The target is an SRPBCC domain-containing protein from Kineosporia. Its binding site is a patch of strands and neighbouring loops that mixes nonpolar, polar and acidic residues.

Target sequence: MSTYVQLGRIEAGLPPALVDDDAAVATERLVYVRRVVPGTAGHVWQVLVSPEGTSVWLGHGAVLAGRGETYISDEGDAGVVRSFHPLEQLRLSWQDGAQDESSLVELDLTPVAGGTRLRLWHEGLPPAMRRAMQEKWEHRLDDFARTCL

The starting design is a helical minibinder of 79 residues: SREARAKLERILDTIIKLAADPDLKEALKKIKRELSGLPTVEELRAFIAMVEEEAKTSKHPRQLGLFASVARRALDRMQ

Co-folded model of the target and the binder:
Amino acid sequence: MSTYVQLGRIEAGLPPALVDDDAAVATERLVYVRRVVPGTAGHVWQVLVSPEGTSVWLGHGAVLAGRGETYISDEGDAGVVRSFHPLEQLRLSWQDGAQDESSLVELDLTPVAGGTRLRLWHEGLPPAMRRAMQEKWEHRLDDFARTCL
Amino acid sequence: SREARAKLERILDTIIKLAADPDLKEALKKIKRELSGLPTVEELRAFIAMVEEEAKTSKHPRQLGLFASVARRALDRMQ
Repeated sequence: MSTYVQLGRIEAGLPPALVDDDAAVATERLVYVRRVVPGTAGHVWQVLVSPEGTSVWLGHGAVLAGRGETYISDEGDAGVVRSFHPLEQLRLSWQDGAQDESSLVELDLTPVAGGTRLRLWHEGLPPAMRRAMQEKWEHRLDDFARTCL
Repeated sequence: SREARAKLERILDTIIKLAADPDLKEALKKIKRELSGLPTVEELRAFIAMVEEEAKTSKHPRQLGLFASVARRALDRMQ
């Protein structure tokens, strides 16, 4: 339990090595989505990692089977679960089908007044994909909050 | 048909690439070899249903079940 709060990168939402000027540049090189959603961290986590939830935010039919196991959606989103820390953090590699290069999606949860704060960032994307993926994750997290919570 | 089989082979290629466990990789490669000889969507669907059932008592029930579910939905969309 307490070891989960010692992951410093999660707390910042950005790479911790950045200075203020570099933080602005790093944000432009990084897909980042922040939302406060209704519900406790426990409830939000339960739905977020359930097949119902993952089908909305990760991709239709995607199921998170456990750390080290693969996921694949009907749309071709695929990867491996890298970290699985209940109530706190999920890390996935991500790629589009067998031919694509993998990248990293991180999502964390923090209890806040009025609900749970979700932060998602997607590292390692080519610049050309960044805007499309930013819009995709924004819509998917909004859809998750609207339909599953 | 040829298109349905190719789709399932692409799904398997993706999962095989991502799997870390060598036993799971071999199970998936075996499934790929077996489906490559099936000529019709109906035979592919029956084969996938058999994989789904056999997955339940296999060494990798979650990952083989995941493949079977994704494959079944892919075949349904082609009908």

The target's strands contribute Glu69, Thr70, Ile72, Ala78, Gly79, Val80 and Gln95 to the site, and its loops add Gly61, Asp74 and the stretch from Gly97 to Asp100. The binder faces them with helices 1 and 4. All structures and outcomes here come from a structural model, so they are plausible predictions that no experiment has checked. Each design changes the best binder so far and is compared with it.

## Design 1: positions 14 and 62

What happens on changing threonine 14 to histidine in helix 1 and arginine 62 to isoleucine in helix 4?

Prediction: The pair is expected to hurt greatly. In the starting design, Thr14 rests against the target's Ile72, Gly97 and Ala98 and hydrogen-bonds to the Ala98 backbone, while Arg62 forms a salt bridge with the target's Glu69. The variant has no reliable placement on the target. A histidine ring may be too bulky for the threonine's space, but the two changes cannot be judged separately. The starting design stays.

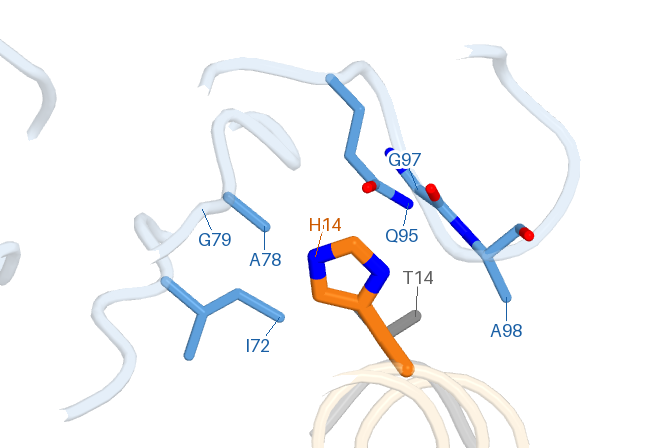
Threonine 14 to histidine, laid onto the earlier pose near target Ile72, Gly97 and Ala98, with the old side chain gray, the new one orange and target residues blue. Only one of the repeated predictions is pictured each time, with dashes for its possible hydrogen bonds; the text follows the consensus of the predictions, so the two can differ.

## Design 2: position 63

How does the binder fare with a change of glutamine 63 to alanine in helix 4?

Prediction: This is expected to help. Gln63 hydrogen-bonds to the target's Thr70, whereas alanine makes no lasting contact. The binder's Leu66 now packs against Thr70, and its Ile15 loses touch with the target's Ile72. The hydrogen bond appears dispensable, although these shifts do not clearly explain the gain. Ala63 is carried forward.

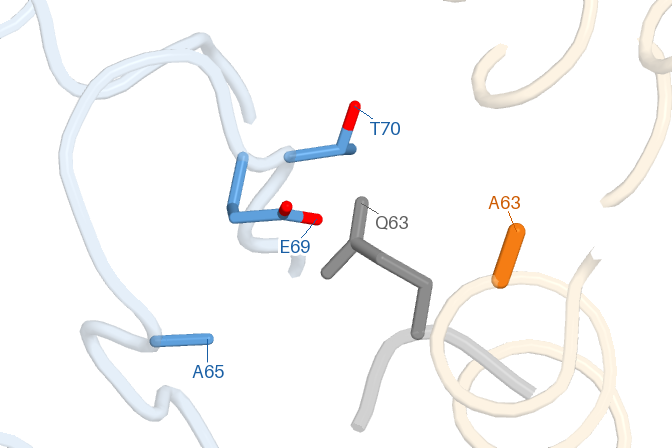
Glutamine 63 to alanine, with target Ala65, Glu69 and Thr70.

## Design 3: position 11

What follows from changing isoleucine 11 to tyrosine in helix 1?

Prediction: The change is expected to help a great deal. Ile11 only grazes the target's Ile72. Tyr11 lies against both Ile72 and Asp74 and hydrogen-bonds to the Asp74 backbone, and the binder's Ile15 regains its contact with Ile72. Tyrosine probably suits this spot because its ring covers nonpolar surface while its hydroxyl reaches a polar partner in the loop. Tyr11 joins Ala63 in the best design so far.

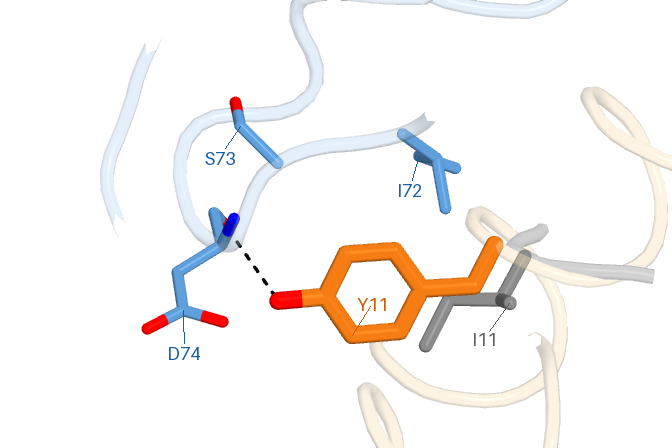
Isoleucine 11 to tyrosine, with target Ile72, Ser73 and Asp74.

## Design 4: positions 17 and 18

What if helix 1 takes both lysine 17 to arginine and leucine 18 to phenylalanine?

Prediction: Together they are expected to hurt. Lys17 hydrogen-bonds to the backbone of the target's Asp100, and Leu18 nestles among its Thr70, Ala78, Gly79 and Gln95. The variant sits differently, with Phe18 against the target's Trp94, Ala98, Leu125, Pro126 and Met129, and Arg17 just brushing Met129. The ring may not fit where leucine does, though either change could drive the move. Neither is kept.

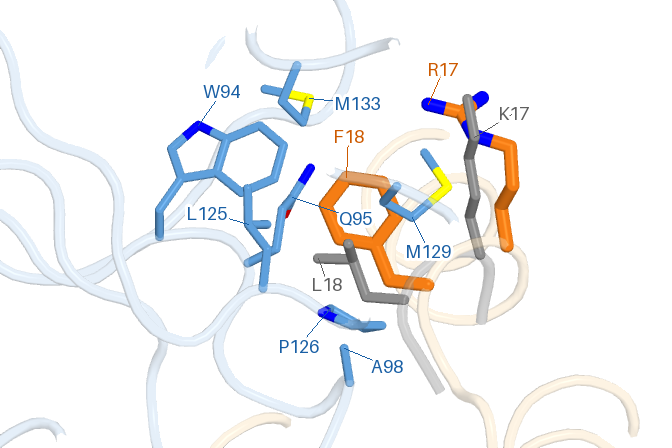
Leucine 18 to phenylalanine and lysine 17 to arginine, with the old binder laid onto the new pose near target Trp94, Leu125, Pro126 and Met129.

## Design 5: positions 11 and 38

What comes of changing tyrosine 11 to leucine in helix 1, along with leucine 38 to histidine in a loop?

Prediction: This design is expected to hurt binding badly. Leu11 still meets the target's Ile72 but lacks tyrosine's packing and hydrogen bond at Asp74. Packing is also lost between binder Thr14 and target Ile72, and between binder Arg62 and target Glu69. Position 38 has no lasting contact in either form, which points toward position 11, although an effect on the binder's fold is possible. Both changes are dropped.

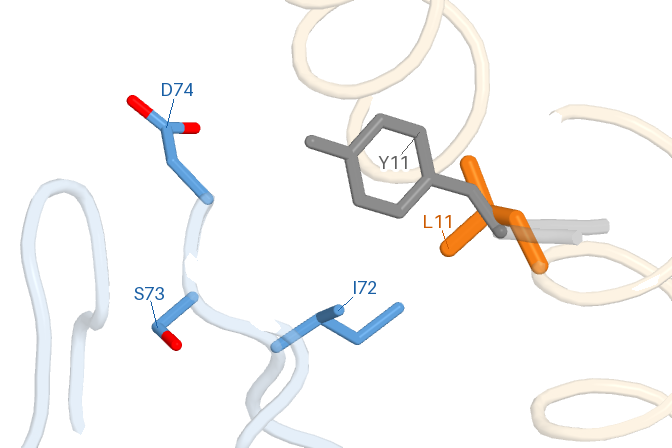
Tyrosine 11 to leucine, with target Ile72, Ser73 and Asp74.

## Design 6: position 73

What is the effect of changing arginine 73 to glutamate in helix 4?

Prediction: Reversing this charge is expected to hurt severely. Arg73 lies against the target's Gly61 and Asp74, forming a salt bridge with the latter. With glutamate, the model finds no convincing bound arrangement, probably because an attraction to Asp74 becomes a repulsion. Arg73 stays.

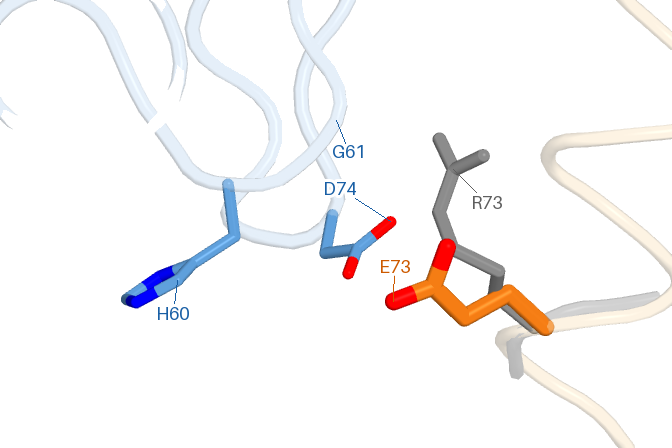
Arginine 73 to glutamate, laid onto the earlier pose near target His60, Gly61 and Asp74.

## Design 7: positions 24 and 29

How do two changes in helix 2, leucine 24 to alanine and lysine 29 to arginine, play out?

Prediction: They are expected to help. Neither position is in steady contact with the target before or after, so the contacts do not explain the gain, and neither change can take the credit alone. Both are carried forward with Tyr11 and Ala63.

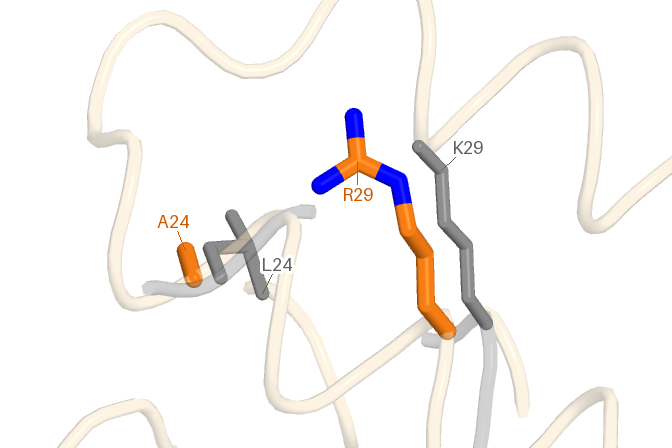
Leucine 24 to alanine and lysine 29 to arginine, with no target residue close enough to draw.

## Design 8: positions 11 and 48

What happens when tyrosine 11 to leucine in helix 1 is paired with isoleucine 48 to valine in helix 3?

Prediction: The combination is expected to hurt greatly. Leu11 again keeps the target's Ile72 and gives up Asp74, while position 48 has no lasting contact either way. Binder Thr14 gains packing on target Ala98, and binder Arg73 loses it on target Gly61. Two similar results with different companion changes suggest that losing the tyrosine is the main cost. The best design so far is unchanged.

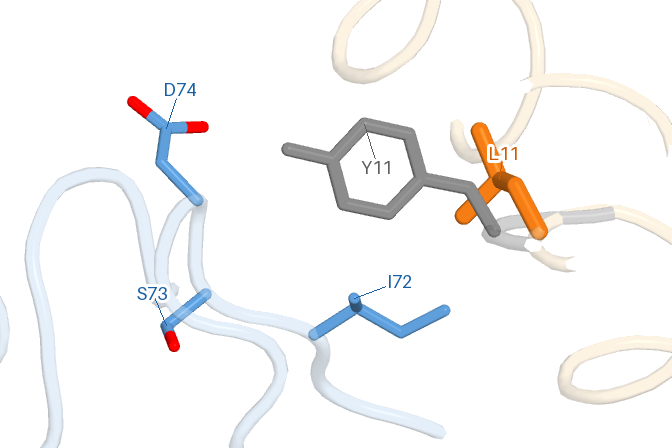
Tyrosine 11 to leucine, beside target Ile72, Ser73 and Asp74.

## Design 9: position 45

What does changing arginine 45 to glutamine in helix 3 do?

Prediction: It is expected to make little difference. Neither side chain engages the target consistently, so the interface seems not to need this positive charge. Arg45 is retained.

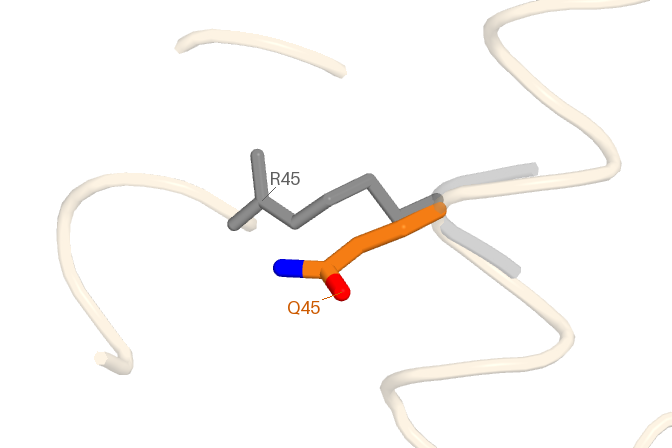
Arginine 45 to glutamine, with no target residue near enough to show.

## Design 10: position 77

How does the binder respond to a change of arginine 77 to leucine in helix 4?

Prediction: Leucine here is expected to hurt. Arg77 touches the target's Asp74 and forms a salt bridge with it, whereas the shorter, uncharged leucine holds no steady contact. The acidic loop residue apparently benefits from this positive partner even with the binder's Arg73 a helical turn away. Arg77 stays.

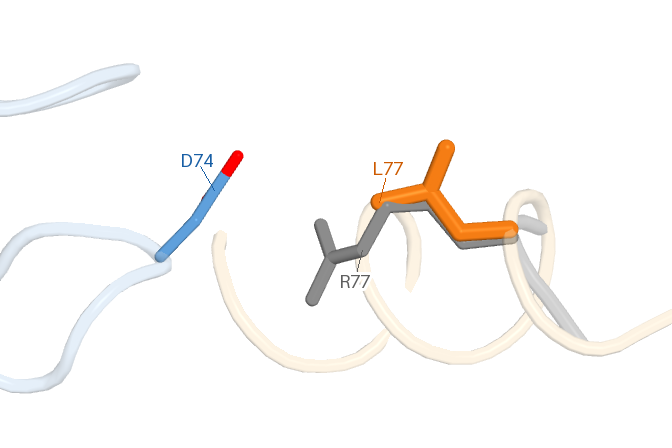
Arginine 77 to leucine, with target Asp74.

## Design 11: position 66

What results from changing leucine 66 to tyrosine in helix 4?

Prediction: This is expected to hurt a great deal. Leu66 sits against the target's Thr70 and Ile72, and the tyrosine variant cannot be placed with confidence. A likely reason is that the space over this strand suits a compact nonpolar side chain and leaves no room for a long ring with a polar tip. Leu66 is kept.

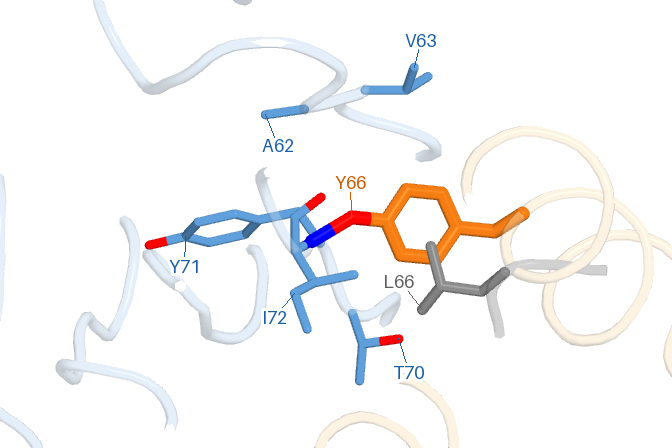
Leucine 66 to tyrosine, with target Thr70, Tyr71 and Ile72.

## Design 12: position 15

What about changing isoleucine 15 to lysine in helix 1?

Prediction: The lysine is expected to hurt severely. Ile15 makes a nonpolar contact with the target's Ile72, and no dependable complex emerges after the change. Lysine would probably have to bury its charge against a side chain that cannot compensate for the lost water. Ile15 remains.

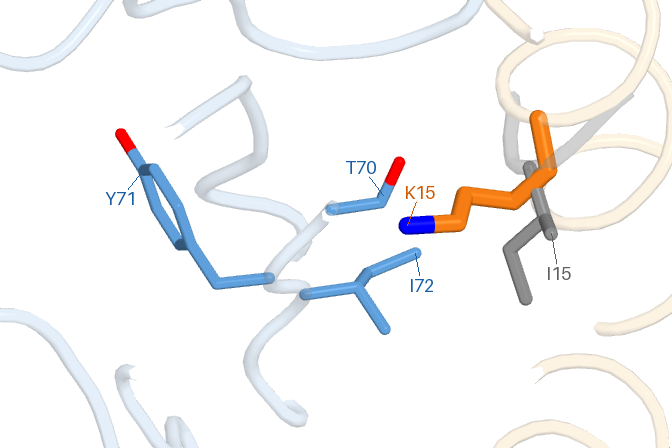
Isoleucine 15 to lysine, laid onto the earlier pose near target Thr70, Tyr71 and Ile72.

## Design 13: positions 49 and 63

What follows from alanine 49 to arginine in helix 3, combined with alanine 63 to glutamine in helix 4?

Prediction: The pair is expected neither to help nor to hurt appreciably. Position 49 makes no lasting contact in either form. The restored Gln63 only skims the target's Thr70, without its original hydrogen bond. Alanine's earlier advantage may depend on the rest of the binder, or Arg49 may offset its loss. Both alanines stay.

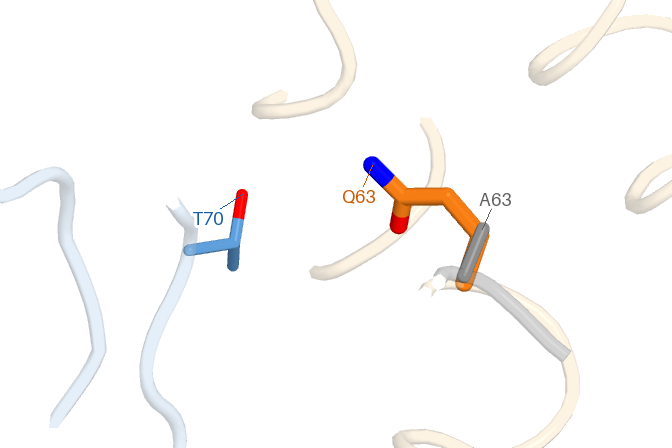
Alanine 63 to glutamine, with target Thr70.

## Design 14: position 62

How does a change of arginine 62 to lysine in helix 4 turn out?

Prediction: Binding is expected to stay about the same. Lysine keeps both the packing and the salt bridge with the target's Glu69, so either positive side chain seems to serve. The best design so far retains Arg62.

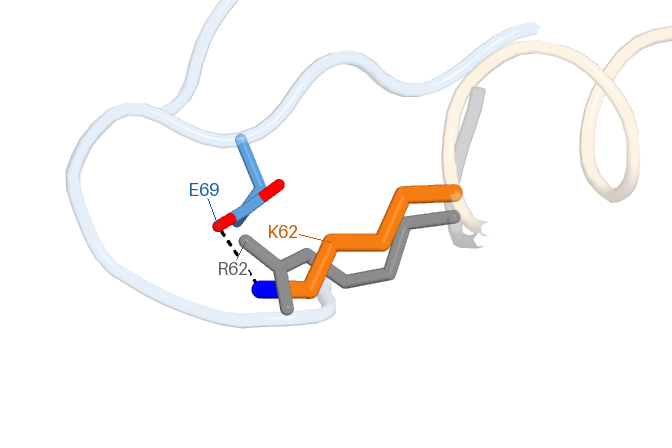
Arginine 62 to lysine, with target Glu69.

## Design 15: position 18

What happens on changing leucine 18 to lysine in helix 1?

Prediction: This change is expected to hurt badly. Leu18 fills a patch formed by the target's Thr70, Ala78, Gly79, Val80 and Gln95. With lysine, the model cannot settle on a trustworthy position for the binder. The patch is largely nonpolar and has no acidic side chain, so it probably accommodates a buried charge poorly. Leu18 stays.

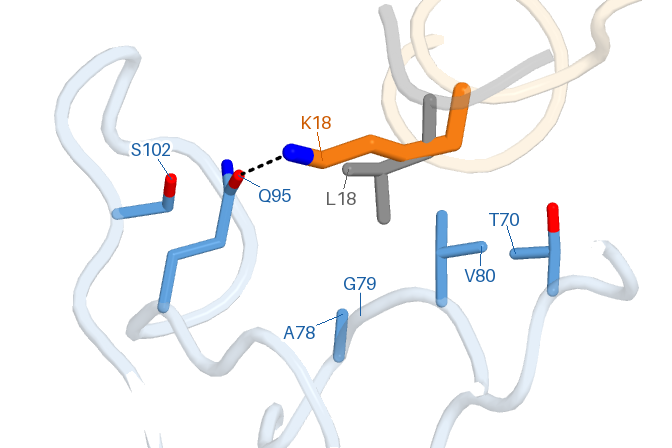
Leucine 18 to lysine, with target Thr70, Ala78, Gly79, Val80 and Gln95.

## Design 16: positions 59 and 62

What is the joint effect of lysine 59 to proline in a loop and arginine 62 to phenylalanine in helix 4?

Prediction: Little net change is expected. Position 59 has no steady contact with the target as either residue. Phe62 gives up the salt bridge to the target's Glu69 but lies against Glu69 and Ala65. That packing may replace the charge pair, though a contribution from the proline cannot be excluded. Neither change is carried forward.

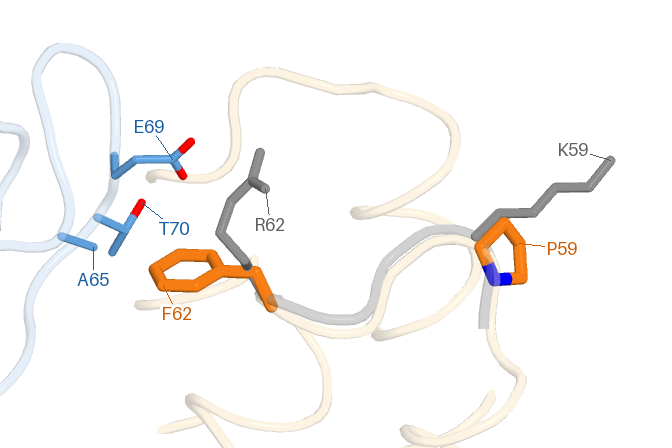
Arginine 62 to phenylalanine and lysine 59 to proline, with target Ala65, Glu69 and Thr70.

## Design 17: positions 15 and 66

What comes of isoleucine 15 to phenylalanine in helix 1, together with leucine 66 to threonine in helix 4?

Prediction: These changes are expected to hurt greatly. Both original side chains touch the target's Ile72, and both replacements leave it: Phe15 meets the target's Thr70, and Thr66 its Ala65. Binder Tyr11 loses its packing on target Asp74, and binder Thr14 its hydrogen bond to target Ala98. New polar contacts, including a salt bridge from binder Lys7 to Asp74, apparently cannot make up for the disturbed nonpolar centre. The cost cannot be divided between the changes, and both are dropped.

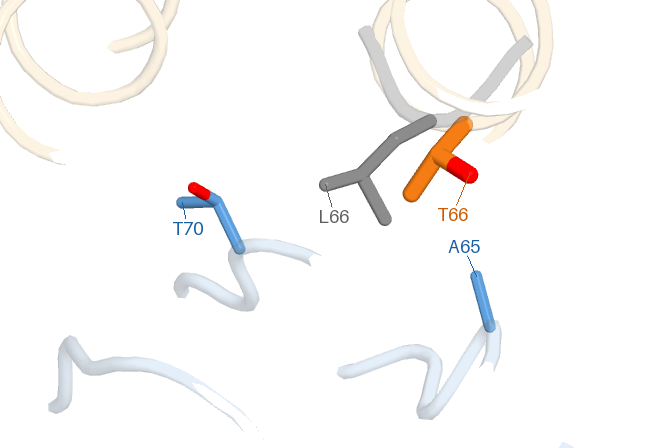
Leucine 66 to threonine, with the old binder laid onto the new pose near target Ala65 and Thr70.

## The best design

Design 7 is the best overall, and it is predicted to be a far better binder than the starting design, with a confidently modelled interface. It carries isoleucine 11 to tyrosine, leucine 24 to alanine, lysine 29 to arginine and glutamine 63 to alanine.

Its sequence: SREARAKLERYLDTIIKLAADPDAKEALRKIKRELSGLPTVEELRAFIAMVEEEAKTSKHPRALGLFASVARRALDRMQ

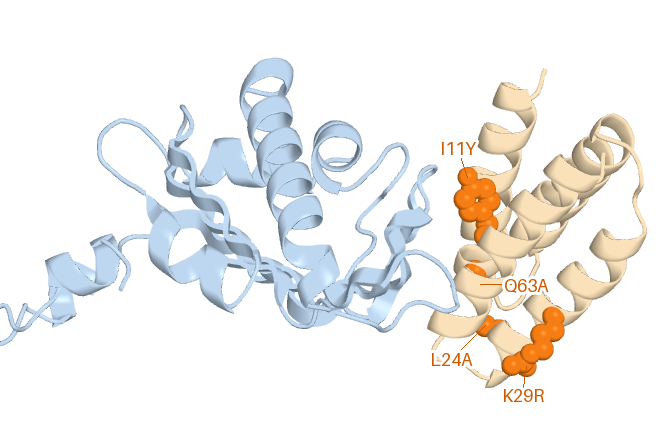
The whole final complex, with the target pale blue, the binder pale orange and the side chains that differ from the start as orange spheres.

## What this target wants

The predictions favor a nonpolar centre of medium-sized side chains: binder Ile15, Leu66 and Val70 around the target's Ile72, and binder Leu18 over the target's Ala78, Gly79 and Val80. Beside it, the binder's Thr14 and Lys17 hydrogen-bond to the target loop around Ala98, although neither is tested alone.

At the target's Asp74, they favor tyrosine at binder position 11, for packing and a backbone hydrogen bond, and arginines at 73 and 77 for salt bridges. Position 62 appears more tolerant, and position 63 needs no hydrogen bond. Ala24 and Arg29 are favored as a pair, for reasons the contacts do not show.

The predictions argue against a positive charge at 15 or 18, a negative charge at 73, and shorter nonpolar side chains at 11 or 77. They also disfavor tyrosine at 66 and, less certainly because other changes accompany it, phenylalanine at 15 or 18.